# Side-chain swaps in an antibody Fv against a TfoX/Sxy protein

The starting design is an antibody Fv set against helices and adjoining loops of a TfoX/Sxy family DNA transformation protein from Actinospicaceae, possibly a single domain of it.

Target: MGTVIHGLSIDRAVNIGPVLSARLRSVGIESLEQLKRQGALEVWQLIAEQTPPEECVHTLLALEGAIRATRWTAIDQAERDRLVAAAGLDG

Starting design: VH: QVQLQQPGAELVKPGTSMKLSCKASGYTFTNSFIHWVKQRPGQGLEWIGMILALNGNTKYNENFKSKATLTVDKSSSTAYMQFSSLTSEDSAVYYCVRIVRRNGRRRRYTSYWGQGTTLTVSS VL: DIVLTQSPASLAVSLGQRATISCRASESLSSSGINYLHWYQQKPGQPPKLLIFRASNLASGIPVRFSGSGSRTDFTLTINPVEADDVATYYCHQDYKFPRTFGSGTKLEIK

This is the structural model for those sequences.
């Protein structure tokens, strides 16, 4: 019997391509439900060590967008700026 | 208060294997990587690798892949580095380190270092 | 591997004067305005202590007489004024790429 994965598989979530999906799986995030439960900042913290610096801001916003089931560009700028600052990515 | 506790010294003979410990307290052990760093006397610092306490996933400096194995024990909040077949080149101080990248509104970055274990490999 | 070249290897400075330590990276450490370069102080028998993170940010509890500057490949740690407590070895460190690397160190002494 295989492992049961609850919720939408993470590779099918909005904003989550193959590379980001692999990083999420490497830290035990296999479904959108798991991502929602931990939240974007907590999950970002787990994959930050593996994420190339030039991808960091986009990755953080992609995670939040996935949680909201929307493209990350639909997150308003004020909220994007707050998330980026909370993660320490605002130069 | 975050602490990483390491034994102060270990004396071992060449050709043996050895397991160094790093006991974490004061934070949620599973939520961050533990890094390991080597420092030979009078020399600089070398990054050995890192391990995620959540699931044991590792990344190694290529120079250390055949020498060191990183593991964790979640039930005791302890990270380990095991050596294969020690030589005099392995005599050094070994640190475990926790890196914190997220700090909310203040963009804080910080690191927490163990006190280091002085490993002496001598016949 | 990214090589961090520190200069000088050792430095003797009078109390109350300025010390300047250089770190040059073999490739850029910058992305999106962030420099992935950190400075550590190490006293004998102690682990390294973080002084400056991301090139120019003062770590918690570190005196304002420590400052960092630079970007991309060229970075500077400045201690002004130098005090007796600053006798230590100073290392730069990058976490831009794997493997993480350190500079070879600069030993500061009081003359």
């Amino acid at each position: 019997m295989g492992t049961v994965i609850h919720g939408l598989s993470i590779d099918r979530a909005v904003n989550i391509g193959p590379v980001l999906s692999a990083r999420l799986r490497s830290v035990g995030i296999e479904s959108l439900e798991q991502l929602k439960r931990q939240g974007a900042l907590e999950v970002w913290q787990l994959i930050a060590e593996q994420t190339p610096p030039e991808e960091c801001v986009h990755t953080l916003l992609a995670l939040e967008g996935a949680i909201r089931a929307t493209r990350w560009t639909a997150i308003d700028q004020a909220e994007r700026d707050r998330l980026v600052a909370a993660a320490g990515l605002d130069g | 208060q975050v602490q990483l506790q390491q034994p102060g010294a270990e004396l071992v003979k060449p050709g043996t294997s050895m397991k160094l410990s790093c006991k974490a307290s004061g934070y949620t052990f599973t939520n961050s990587f533990i890094h390991w760093v080597k420092q030979r006397p009078g020399q600089g610092l070398e990054w050995i690798g890192m391990i995620l306490a959540l699931n044991g996933n590792t990344k190694y400096n290529e120079n250390f892949k055949s020498k060191a194995t990183l593991t964790v024990d979640k039930s005791s909040s302890t990270a380990y580095m095991q050596f294969s077949s020690l030589t005099s080149e392995d005599s050094a101080v070994y640190y475990c380190v926790r890196i914190v990248r997220r700090n909310g509104r203040r963009r804080r970055y910080t690191s927490y270092w163990g006190q280091g274990t002085t490993l002496t490999v001598s016949s | 591997d990214i090589v961090l070249t520190q200069s000088p290897a050792s430095l003797a400075v009078s109390l109350g004067q300025r010390a300047t330590i250089s770190c040059r990276a073999s490739e850029s450490l910058s992305s999106s305005g962030i420099n992935y370069l950190h400075w550590y102080q190490q006293k004998p028998g102690q682990p390294p202590k973080l002084l400056i993170f991301r090139a120019s940010n003062l770590a918690s509890g570190i005196p304002v007489r420590f400052s960092g500057s630079g970007s991309r490949t060229d970075f500077t740690l400045t201690i002004n004024p130098v005090e007796a407590d600053d006798v230590a070895t100073y290392y730069c460190h990058q976490d831009y790429k794997f493997p993480r690397t350190f500079g070879s160190g600069t030993k500061l002494e009081i003359k």

Numbering runs sequentially along each chain, and binder residues are marked heavy or light. Heavy F33, H35, M50 and R101 gather around target E49, while heavy L52 and L54 rest on target V27. The light chain covers the target's loops at P53 and L89. All structures and binding effects here are computed estimates, with no experiment behind them.

## Heavy L to V at position 52

Heavy L52, in CDR-H2, lies against target V27. With valine, predicted binding is much weaker, and no reliable pose emerges. The shorter side chain, branched at its beta carbon, may fit this spot poorly.

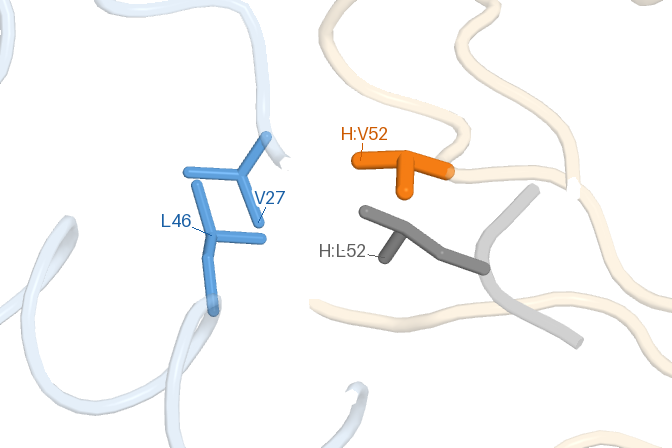
Heavy L to V at position 52 near target V27 and L46, with the old side chain gray, the new one orange and target residues blue. Each close-up shows one of several predicted models, with close polar atoms joined by dashes; a bond that most other predictions lack is treated as absent in the text.

## Heavy R to V at position 102, light S to R at position 32, light Y to S at position 96

Heavy R102 contacts target Q45 and A87, light S32 grazes target G91, and light Y96 rests on target P53. Together the swaps are computed to be favorable, and this design becomes the baseline.

The pose shifts. Heavy V102 adds target L41 and W44 to the old contacts, light R32 meets target C56, and light S96 only skims the target's prolines. Heavy R101 also gains a backbone hydrogen bond to target Q45 and a salt bridge to E55. Valine plausibly suits its nonpolar neighbors, but no single swap can be credited.

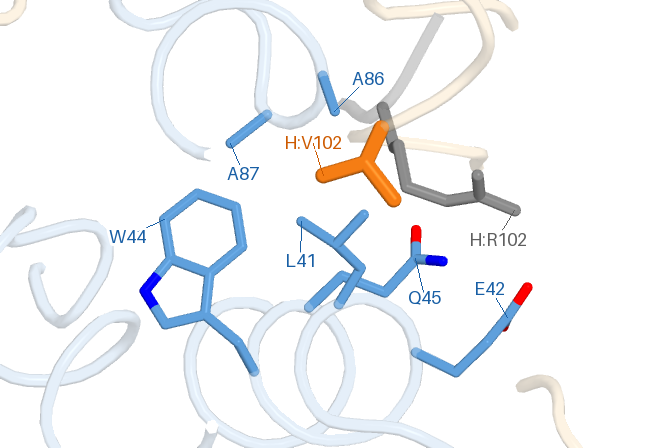
Heavy R to V at position 102, with target L41, W44, Q45 and A87.

## Heavy R to Y at position 101, heavy V to R at position 102, light S to Y at position 96

Heavy R101 spans target Q45, A48, E49 and E55, heavy V102 sits by target L41 and W44, and light S96 skims target P52 and P53. This design underperforms the baseline in silico.

Heavy Y101 lacks the backbone hydrogen bond and salt bridge, and heavy R102 makes only glancing contact. Those losses may outweigh light Y96's hydrogen bond to target E54.

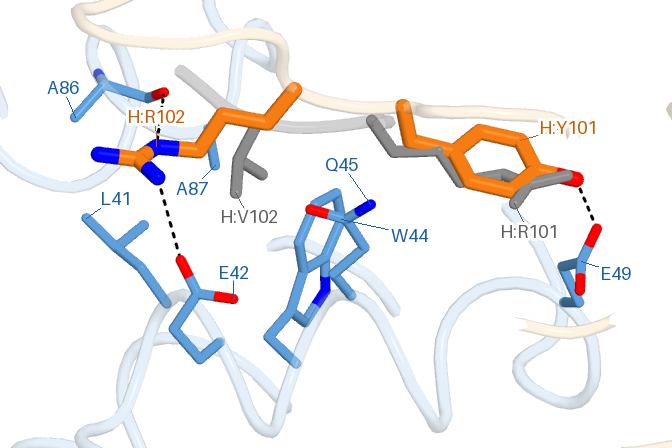
Heavy R to Y at position 101 and V to R at position 102, with target L41, W44, Q45 and E49.

## Heavy R to M at position 101

Heavy R101, in CDR-H3, lies along target Q45, A48 and E49 and pairs with E55. With methionine, predicted binding is stronger, and the swap joins the baseline.

Heavy M101 gives up the salt bridge but keeps the Q45 and E49 contacts, including the backbone hydrogen bond. New hydrogen bonds link heavy I99's backbone to target Q45 and light S31 to the target P53 backbone. A flexible neutral chain may pack here without the cost of burying a charge.

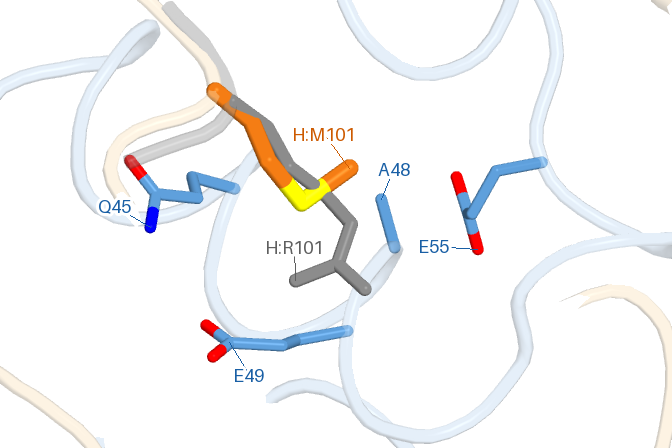
Heavy R to M at position 101, with target Q45, A48, E49 and E55.

## Heavy M to Y at position 50

Heavy M50 rests against target Q50. Tyrosine is predicted to be severely damaging and yields no dependable pose. A rigid ring probably crowds a space that methionine can bend into.

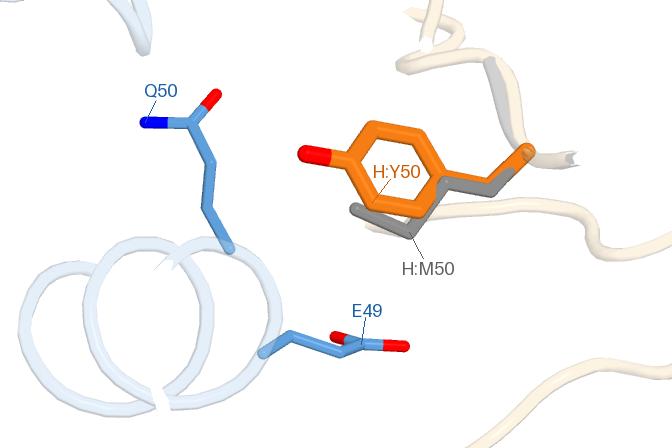
Heavy M to Y at position 50, overlaid on the earlier pose near target E49 and Q50.

## Heavy F to R at position 33

Heavy F33, in CDR-H1, covers target L46 and E49. The arginine design is expected to be a far weaker binder and cannot be placed confidently. Despite the nearby glutamate, the site seems to need nonpolar packing more than charge.

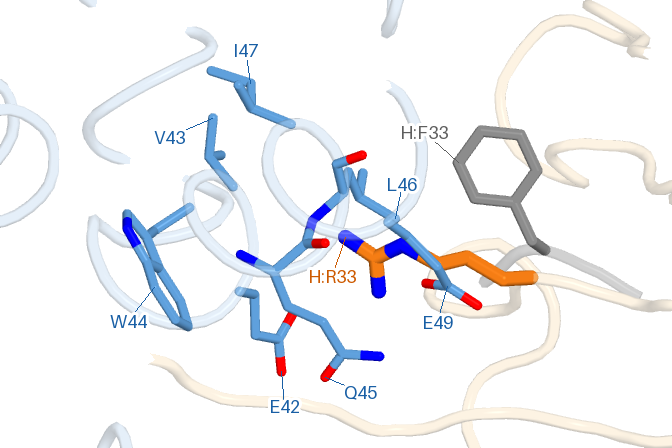
Heavy F to R at position 33, overlaid on the earlier pose near target L46 and E49.

## Heavy L to R at position 52

Heavy L52 now touches both target V27 and L46. Arginine is computed to be highly unfavorable, leaving the pose uncertain. A charged group is presumably a poor partner for these hydrocarbon side chains.

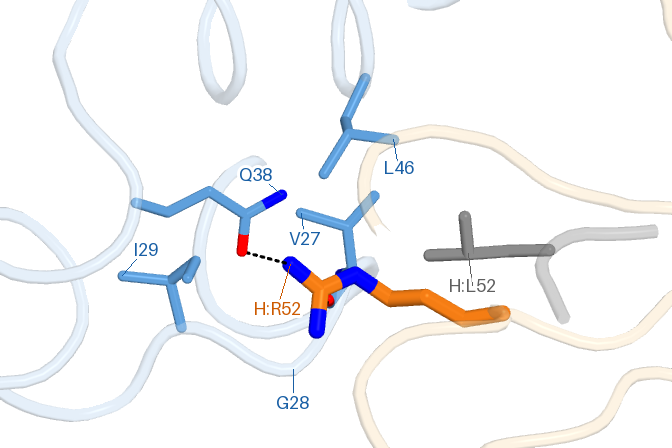
Heavy L to R at position 52, with target V27, G28 and L46.

## Heavy L to F at position 52

Here phenylalanine replaces the leucine against target V27 and L46. It is predicted to be tolerated, with essentially no change, and the baseline keeps leucine. Heavy F52 touches the same residues, suggesting room for a larger hydrophobic group but no reward for it.

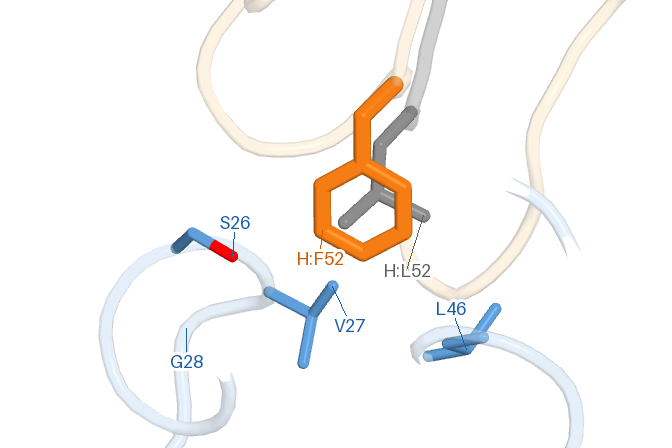
Heavy L to F at position 52, with target S26, V27, G28 and L46.

## Heavy L to E at position 52, heavy V to N at position 100, light Y to I at position 36

Heavy L52 contacts target V27 and L46, and heavy V100 brushes target Q45. Light Y36 lies on target P52 and P53, hydrogen bonding to the P52 backbone. Predicted binding is much weaker with these swaps.

The Fv adopts a different pose, with heavy E52 salt-bridged to target R23, heavy N100 grazing target S26 and light I36 on target E49. Losing both the hydrophobic patch and the proline contacts could explain it.

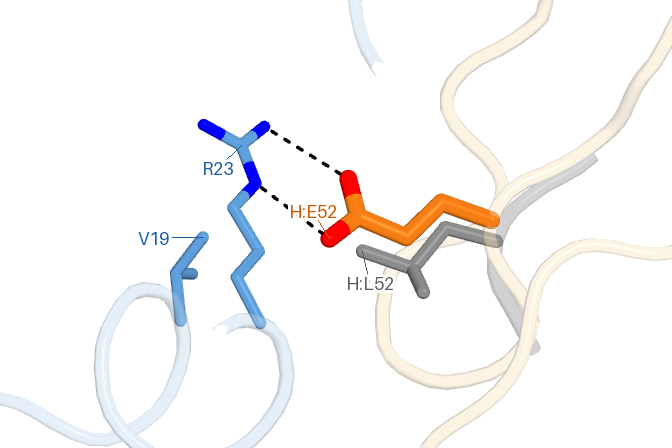
Heavy L to E at position 52 near target V19 and R23, with the old binder overlaid on the new pose.

## Heavy L to V at position 52, on the current baseline

Valine replaces heavy L52 again, now that the leucine touches target L46 as well as V27. The design underperforms badly in silico and has no trustworthy pose. The swaps carried forward evidently do not compensate for valine's shape.

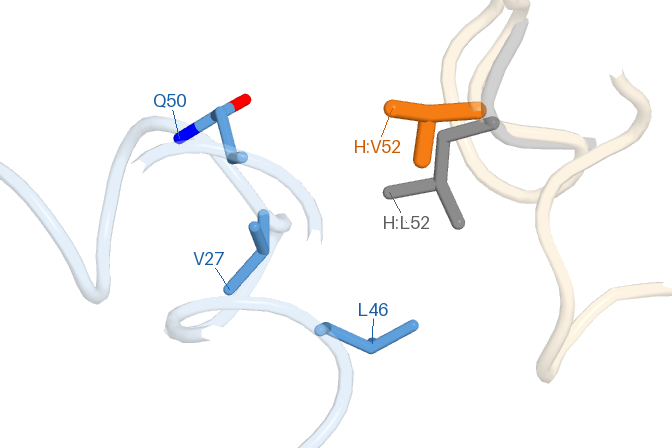
Heavy L to V at position 52, overlaid on the earlier pose near target V27, L46 and Q50.

## Heavy F to Y at position 33

This swap adds a hydroxyl to the ring covering target L46 and E49. It is computed to be unfavorable. Heavy Y33 keeps that packing and hydrogen bonds to target Q50, while light S31 loses its bond to the target P53 backbone. The contacts give no clear explanation, though burying a hydroxyl may be costly.

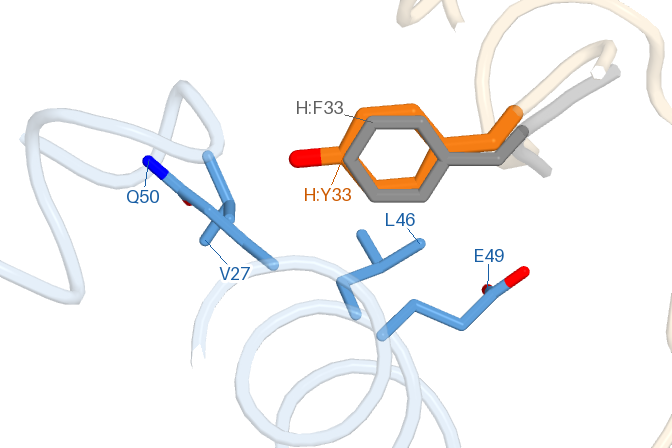
Heavy F to Y at position 33, with target V27, L46, E49 and Q50.

## Heavy M to G at position 50, light R to S at position 54, light S to P at position 96

Heavy M50 contacts target Q50, light R54 hydrogen bonds to the target G88 backbone, and light S96 skims target P52 and P53. The combination is predicted to be very damaging, and no convincing pose results. Lost packing, a lost hydrogen bond or a proline-constrained CDR-L3 could each contribute.

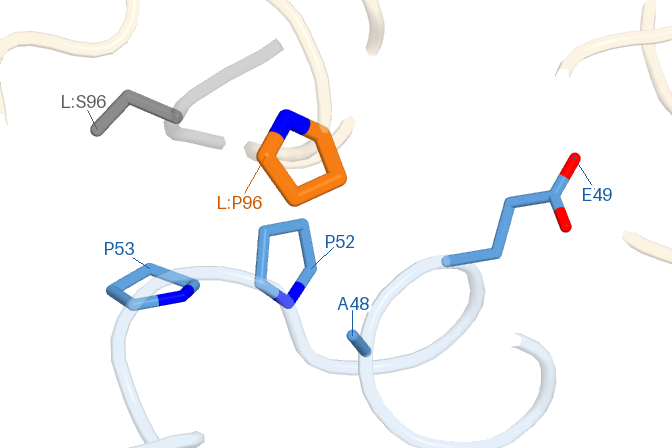
Light S to P at position 96, overlaid on the earlier pose near target A48, E49, P52 and P53.

## Heavy F to L at position 33

An aliphatic side chain replaces the ring on target L46 and E49. This design is expected to be a weaker binder. Heavy L33 still touches both and adds target Q50, so the flat aromatic face probably matters beyond simple contact.

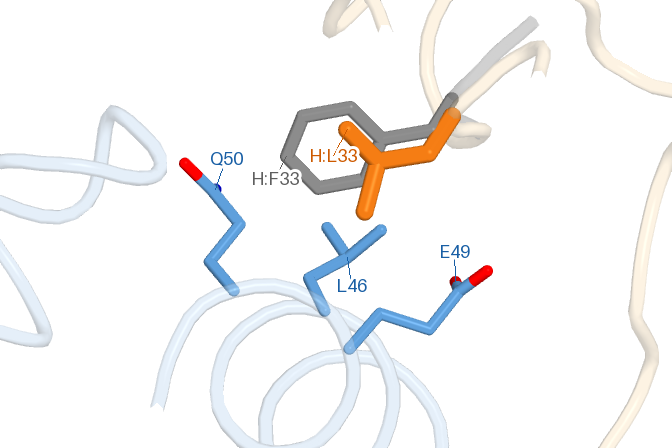
Heavy F to L at position 33, with target L46, E49 and Q50.

## Heavy G to T at position 104

Heavy G104, in CDR-H3, has no persistent target contact. Threonine is predicted to be advantageous and enters the baseline.

Heavy T104 only brushes target L41. Elsewhere, heavy R107, F33 and L54 gain packing on target E42, Q50 and G28, respectively, while light Y36 leaves target P52. The benefit may be indirect, through a less flexible loop.

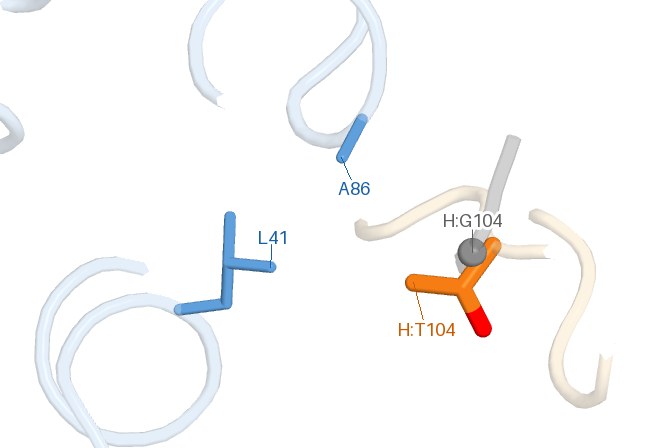
Heavy G to T at position 104, with target L41 and A86.

## Heavy L to I at position 52

Isoleucine replaces its isomer against target V27 and L46. The swap is computed to be strongly unfavorable, and the pose is unresolved. Isoleucine shares valine's beta branch, which leucine and phenylalanine lack, so shape near the backbone probably matters more than size.

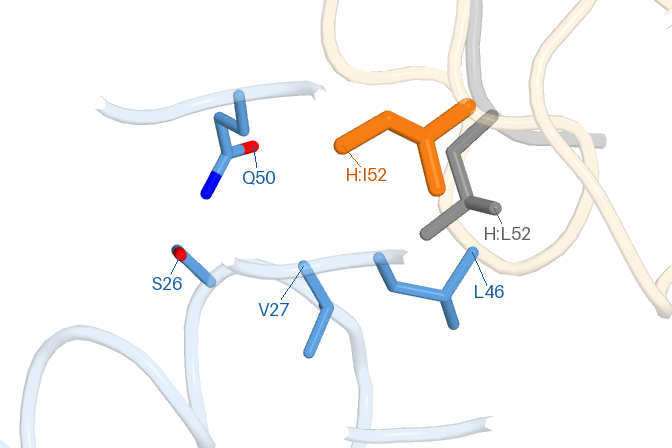
Heavy L to I at position 52, overlaid on the earlier pose near target S26, V27, L46 and Q50.

## Heavy N to Y at position 31, heavy M to R at position 101, heavy T to V at position 104

Heavy N31 touches target Q38, heavy M101 lies on target Q45 and E49, and heavy T104 brushes target L41. Predicted binding is much weaker for this design.

Heavy Y31 keeps its contact, heavy R101 forms salt bridges to target E49 and E55, and heavy V104 has no lasting partner. Heavy I99 loses its bond to target Q45, and heavy R107 leaves target E42. Arginine already trailed methionine at heavy position 101, but the other swaps may share the blame.

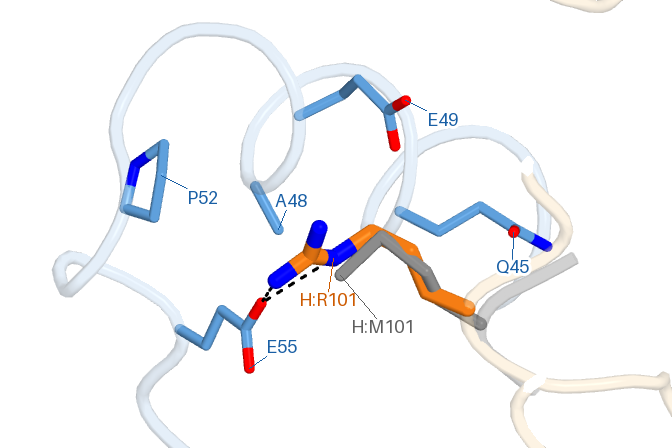
Heavy M to R at position 101, with target Q45, A48, E49 and E55.

## The final design and what the target favors

The best design carries heavy M101, V102 and T104 with light R32 and S96. Its interface is modeled confidently, and its predicted binding is far stronger than the starting design's.

Final design: VH: QVQLQQPGAELVKPGTSMKLSCKASGYTFTNSFIHWVKQRPGQGLEWIGMILALNGNTKYNENFKSKATLTVDKSSSTAYMQFSSLTSEDSAVYYCVRIVMVNTRRRRYTSYWGQGTTLTVSS VL: DIVLTQSPASLAVSLGQRATISCRASESLSSRGINYLHWYQQKPGQPPKLLIFRASNLASGIPVRFSGSGSRTDFTLTINPVEADDVATYYCHQDSKFPRTFGSGTKLEIK

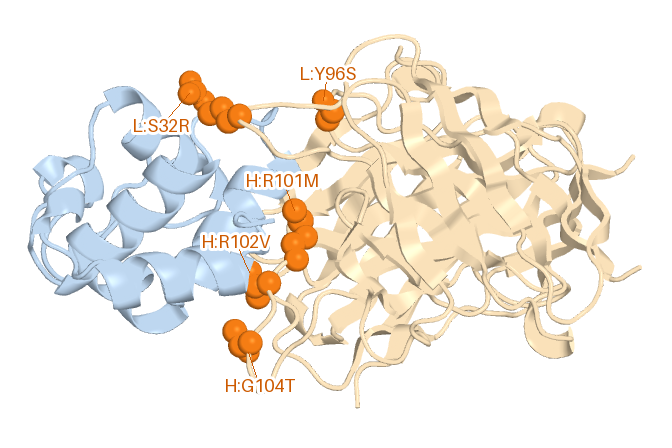
The final complex, with the target pale blue, the binder pale orange and the changed side chains as orange spheres.

The predictions favor nonpolar packing at the center: phenylalanine at heavy 33 over target L46 and E49, leucine or phenylalanine at heavy 52 against V27 and L46, and flexible methionines at heavy 50 and 101 along Q45, E49 and Q50. Threonine beats glycine at heavy 104. Heavy V102 appears to suit target L41 and W44, though it was never tested alone.

Modeled polar contacts complete the interface, with heavy H35 on target E49, heavy N55 and N57 on the S26 backbone, heavy R107 on E42 and light R32 on E55. The predictions argue against beta branching or charge at heavy 52, tyrosine at heavy 50, and leucine or tyrosine at heavy 33. They also disfavor arginine at heavy 33 and 101, despite the target's nearby glutamates.